Researcher: A loop asparagine on the target forms hydrogen bonds with both backbone and side-chain atoms of the starting binder, a 65-residue minibinder. The target is the PurS subunit of phosphoribosylformylglycinamidine synthase, from Bacteroidota.

Target: MSYTAQVVIMPLKELLDPQGKAVLGGLGNLGLGKINDVRVGKNITLQVDAASKEEAKTIAEEAAKKLLANGVMEYFEVTVL

Starting binder: GKLERLKELAREFERTMNQHASLIKQVQNDDELSEFAKEVKKQQIRDMMVKITKYHKNEMEKVLQ

What surrounds that asparagine?

Modeller: It is N70, and the target's loops also present the nonpolar L15, L16, V72 and M73, with P18 on a helix. The binder's first helix lies against L15, L16 and V72, and its second reaches from N70 to P18 and K21. Nothing here is measured: structures and binding effects alike are computed.

Researcher: The first candidate combines Q44E and M48S in the second helix. Binder Q44 hydrogen-bonds to target N70, and M48 rests on target P18 and M73. Would the binder hold on more firmly?

Modeller: No, it is predicted to hold far less firmly. No reliable pose emerges, so the new contacts are unknown. Replacing an amide with an acid could disturb the hydrogen bond, and serine could leave nonpolar surface uncovered, but the effects cannot be separated.

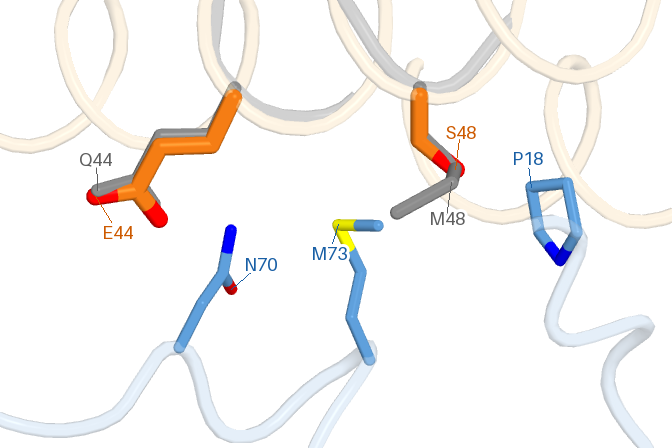
Q44E and M48S laid onto the earlier pose, with old side chains gray, new ones orange, and target P18, N70 and M73 blue. The close-ups each come from a single predicted structure, whose polar contacts are dashed; some don't hold up in repeat predictions, and the text doesn't count them.

Researcher: Take M48D alone, replacing that same methionine over target P18 and M73. Is this a tighter or a looser binder than the starting design?

Modeller: Far looser, the prediction says, again without a dependable pose. Both candidates with a short, polar residue here fare badly, which suggests that this patch needs nonpolar cover. Burying a charge would be especially costly.

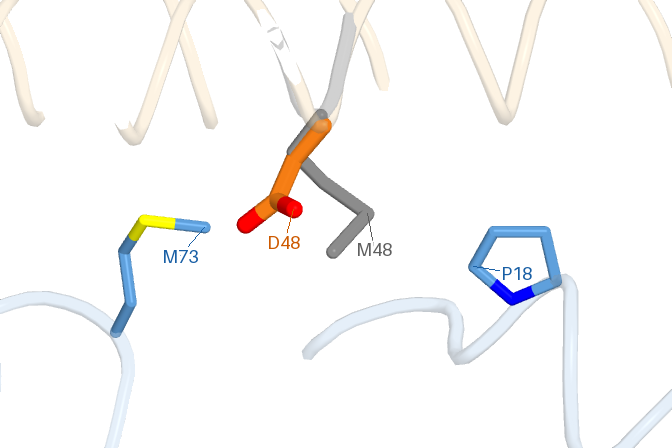
M48D placed on the earlier pose, beside target P18 and M73.

Researcher: Binder L23, in the first helix, sits against target L15 and V72. Might L23S be expected to bind more poorly?

Modeller: Yes, much poorer binding is expected. The candidate cannot be placed with confidence, but serine is probably too small and polar to fill the space between those greasy side chains.

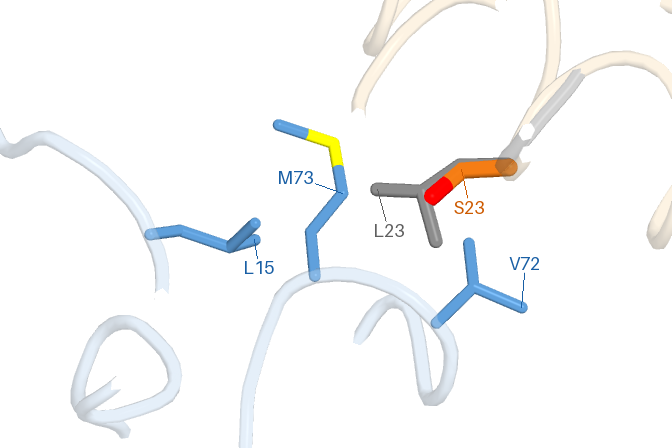
L23S overlaid on the earlier pose, with target L15, V72 and M73.

Researcher: Binder K51, in the second helix, only grazes target P18. K51G: keep or toss?

Modeller: Toss, since predicted binding worsens sharply, and the starting design stays. There is no trustworthy pose, and so faint a contact hardly explains the loss. Glycine may destabilize the helix by making its backbone more flexible.

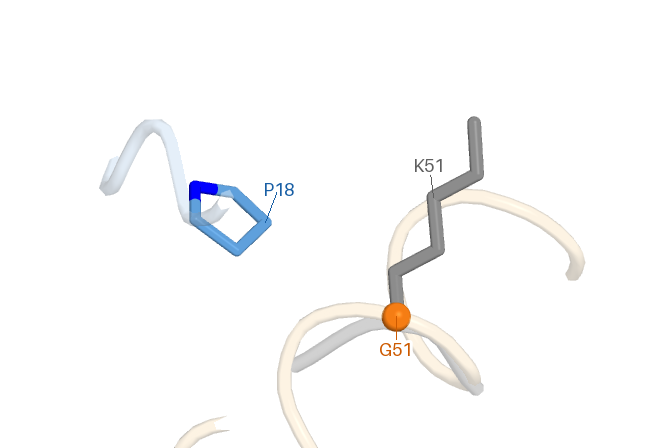
K51G set on the earlier pose, near target P18.

Researcher: Binder K41, also in the second helix, hydrogen-bonds to the backbone of target A69. It also leans on target N70 and bonds to it through its own backbone. Could K41M give a tighter hold?

Modeller: Yes, the modelled hold is tighter, making this the best design so far. M41 gives up the A69 bond, keeps both interactions with N70 and adds contact with target V72. An uncharged, flexible chain probably suits this partly nonpolar spot better than a lysine that must shed water.

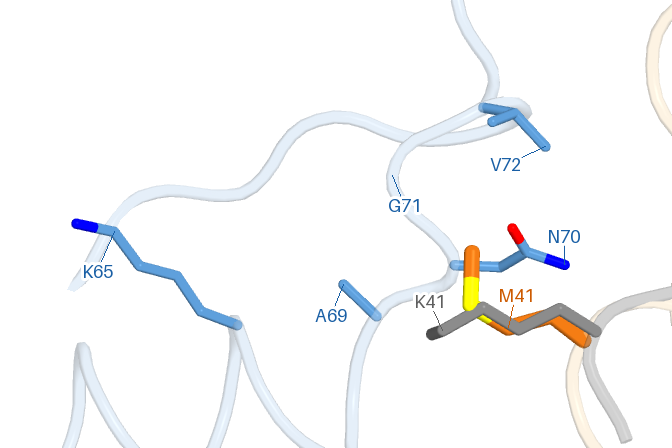
K41M with target K65, A69, N70, G71 and V72.

Researcher: With M41 carried forward, consider binder T16, which touches target L16 from the first helix. Does T16M compromise recognition?

Modeller: No, predicted recognition is about the same, and the change is not adopted. Methionine still meets target L16, while binder I52 loses its contact with target P18. The longer chain finds no new partner, which may be why little changes.

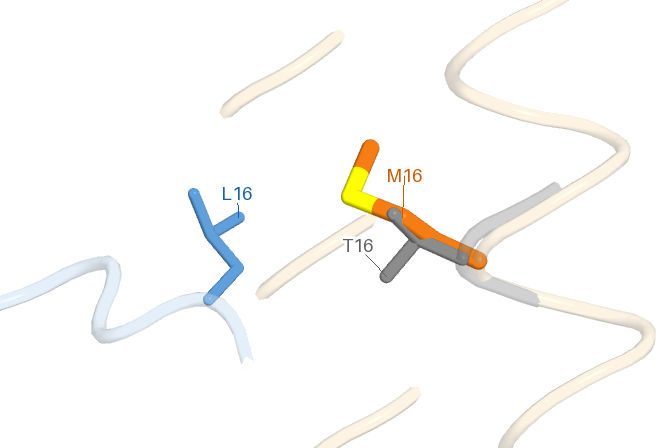
T16M beside target L16.

Researcher: Binder I52, in the second helix, lies on target L16 and P18. With I52T, would the binder hold on more firmly?

Modeller: No, far less firmly in the prediction, so isoleucine stays. Threonine only brushes those residues, although binder Q44 gains packing against target N70. Threonine is branched like isoleucine but smaller and more polar, so lost hydrophobic contact is the likely cause.

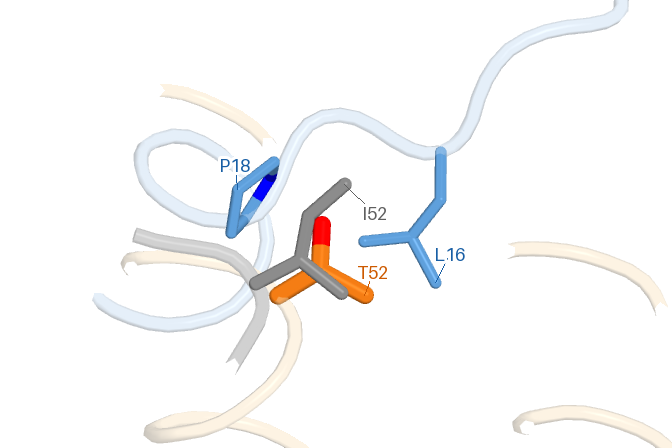
I52T with target L16 and P18.

Researcher: This candidate pairs T16N with V27P in the first helix, where T16 touches target L16 and V27 touches target V72. Is it tighter or looser than the best design so far?

Modeller: Looser, as computed, so it is dropped. Both new residues keep those partners, while binder I52 slips off target P18. Proline could distort the helix, and asparagine could be a poor match for leucine, but neither change is isolated.

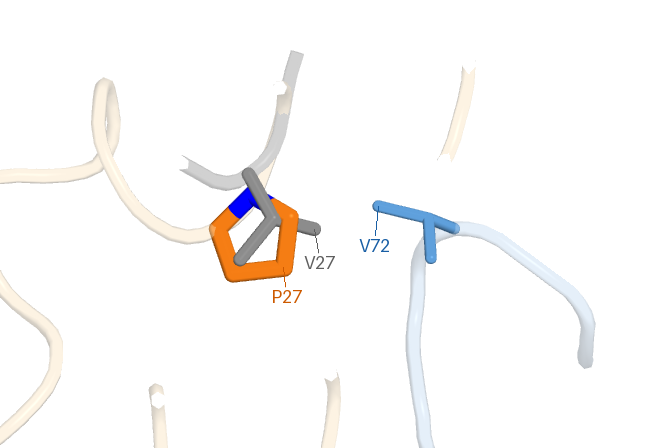
V27P, one of the paired changes, beside target V72.

Researcher: Back to binder K51 and its faint contact with target P18. Might K51V bind more poorly?

Modeller: No, binding is predicted to be similar, and lysine stays. Valine settles against P18 and binder V40 gains contact with target L67, without evident benefit. Since valine is tolerated and glycine is not, having a side chain here seems to matter more than having a charge.

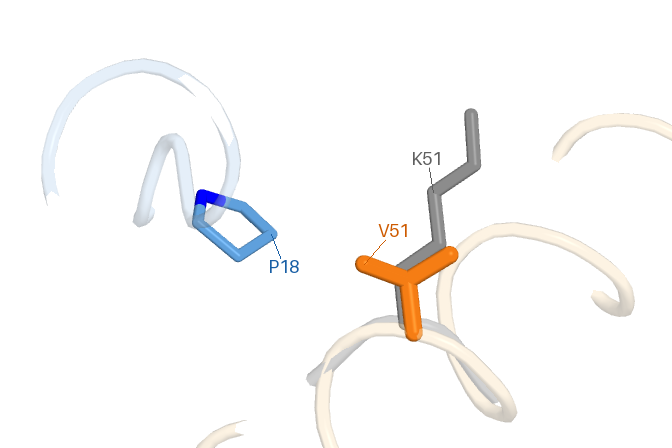
K51V next to target P18.

Researcher: Now T16M comes with V27I, at the binder positions touching target L16 and V72 respectively. Keep or toss?

Modeller: Keep: predicted binding improves, and both changes join M41 in the best design so far. Each retains its partner, while binder I52 loses contact with target P18. Because T16M alone makes little difference, V27I is the likely contributor, though the two may cooperate. Its extra carbon may fit more snugly against V72.

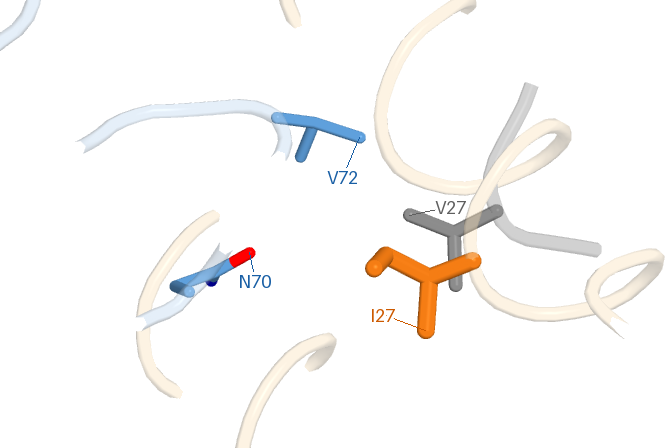
V27I, one of the paired changes, with target N70 and V72.

Researcher: Binder M41 now rests on target L67 and N70, with its backbone bonded to N70. Could the reversal, M41K, tighten the hold?

Modeller: No, the computed hold is far looser. Lysine regains the bond to the backbone of target A69, and binder I45 picks up target V72, but both position 41 and binder F36 lose target L67. Nonpolar packing here appears to be worth more than that hydrogen bond, so methionine stays.

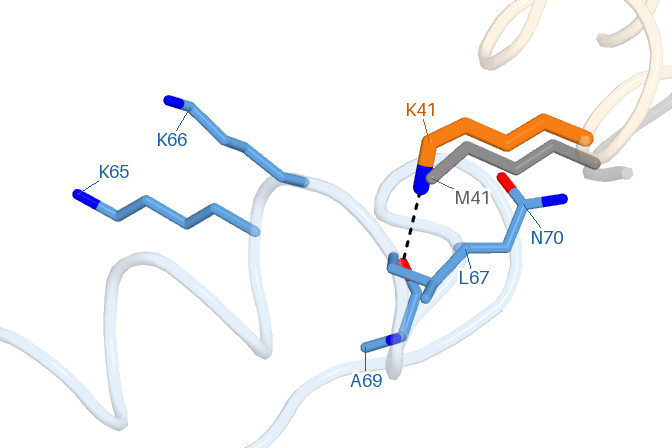
M41K with target K65, K66, L67, A69 and N70.

Researcher: Binder I45, in the second helix, presses against target M73. Does I45W compromise recognition?

Modeller: Yes, severely, according to the prediction. Tryptophan scarcely meets M73, and binder Y55 loses target L16. Meanwhile binder M16 reaches target P18, and binder Q19 bonds to the backbone of target E14 and L16. The ring is probably too bulky and shifts the interface, so new contacts need not mean a better fit.

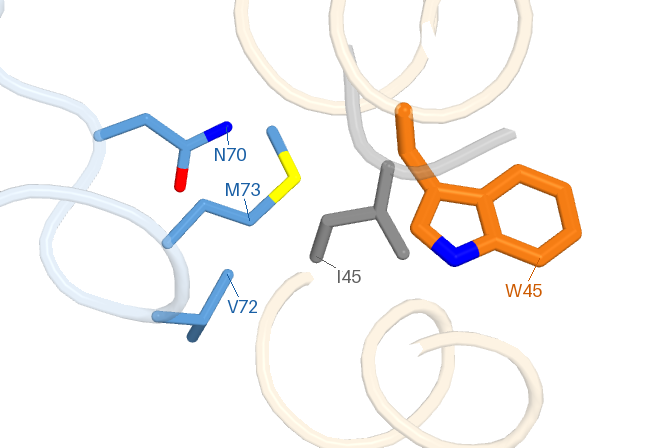
I45W with target N70, V72 and M73.

Researcher: Suppose M41P replaces the binder methionine that contacts target L67 and N70. Would the binder hold on more firmly?

Modeller: No, it is expected to hold far less firmly, and no credible pose emerges. Proline lacks both methionine's reach and a backbone amide hydrogen, so it may sacrifice the packing and disturb the helix where it meets N70.

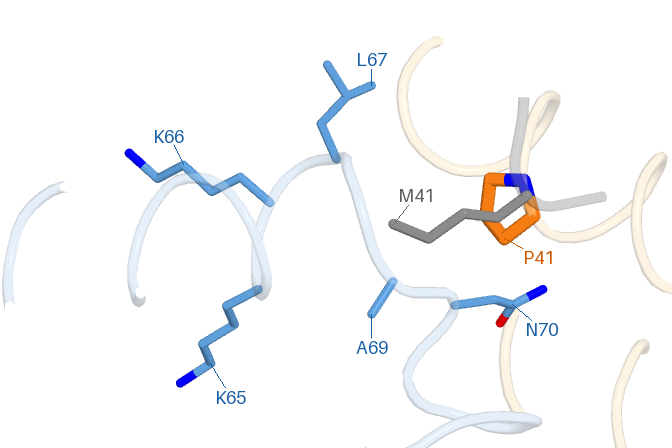
M41P with target K65, K66, L67, A69 and N70.

Researcher: Binder Q26 lies against target V72 from the first helix, and binder Q44 hydrogen-bonds to target N70. Is Q26W with Q44D tighter or looser than the best design so far?

Modeller: Far looser in the model, so neither is kept. W26 still contacts V72, but D44 loses the hydrogen bond and merely skims target N70 and M73. Aspartate may be too short, and its charged side chain cannot donate a hydrogen bond, though tryptophan's bulk could also contribute.

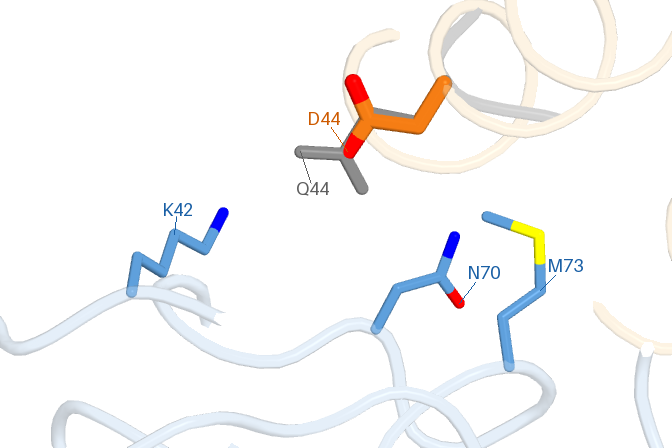
Q44D, one of the paired changes, with target K42, N70 and M73.

Researcher: Binder N58, in the second helix, has no consistent contact with the target. Might N58S bind more poorly?

Modeller: No, similar binding is expected, and asparagine stays. Serine makes no lasting contact either, so exchanging small polar residues away from the interface probably matters little.

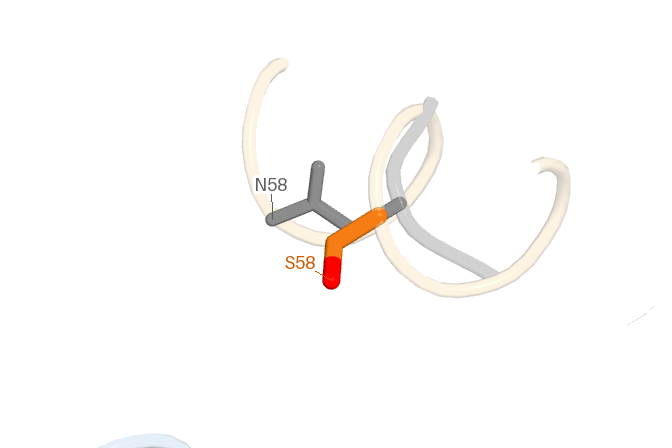
N58S, with no target residue near enough to be drawn.

Researcher: In the best design so far, binder L23 contacts only target V72. L23F: keep or toss?

Modeller: Keep, because predicted binding improves. Phenylalanine spans target L15, V72 and M73, and binder I45 regains V72. The larger ring plausibly fills hydrophobic space that leucine only partly covers, which also fits the poor result with serine.

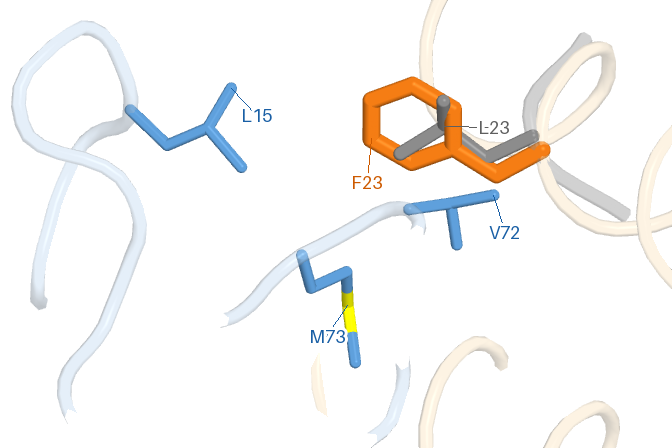
L23F with target L15, V72 and M73.

Researcher: Which design is best overall?

Modeller: The one carrying T16M, L23F, V27I and K41M. It is predicted to bind far better than the starting design, and its interface is modelled with confidence.

Final binder: GKLERLKELAREFERMMNQHASFIKQIQNDDELSEFAKEVMKQQIRDMMVKITKYHKNEMEKVLQ

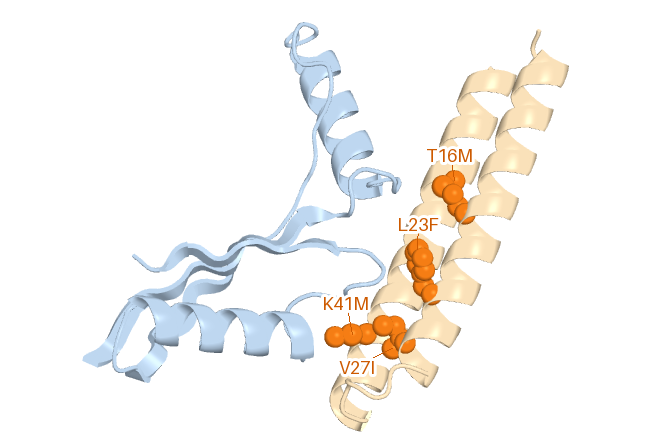
The whole final complex, with the target pale blue, the binder pale orange and the side chains that differ from the start as orange spheres.

Researcher: What does this target want from a binder?

Modeller: The predictions favor well-fitted nonpolar side chains around the hydrogen bonds to target N70. On the binder's first helix, that means an aromatic ring at 23 across target L15, V72 and M73, and probably isoleucine at 27 against V72. On the second, they favor methionine at 41 on target L67 and N70, isoleucine at 45 on V72 and M73, and methionine at 48 over P18 and M73.

Binder Q44 supplies a hydrogen bond to N70 and looks worth preserving, although it is never changed alone. Isoleucine is favored over threonine at 52, even though it is not among the final design's main contacts. There is some latitude at binder positions 16, 51 and 58.

The predictions argue against small polar residues at 23, 48 and 52, lysine at 41 and tryptophan at 45. They also disfavor proline or glycine at the helical positions tried, even where the original side chain hardly reaches the target.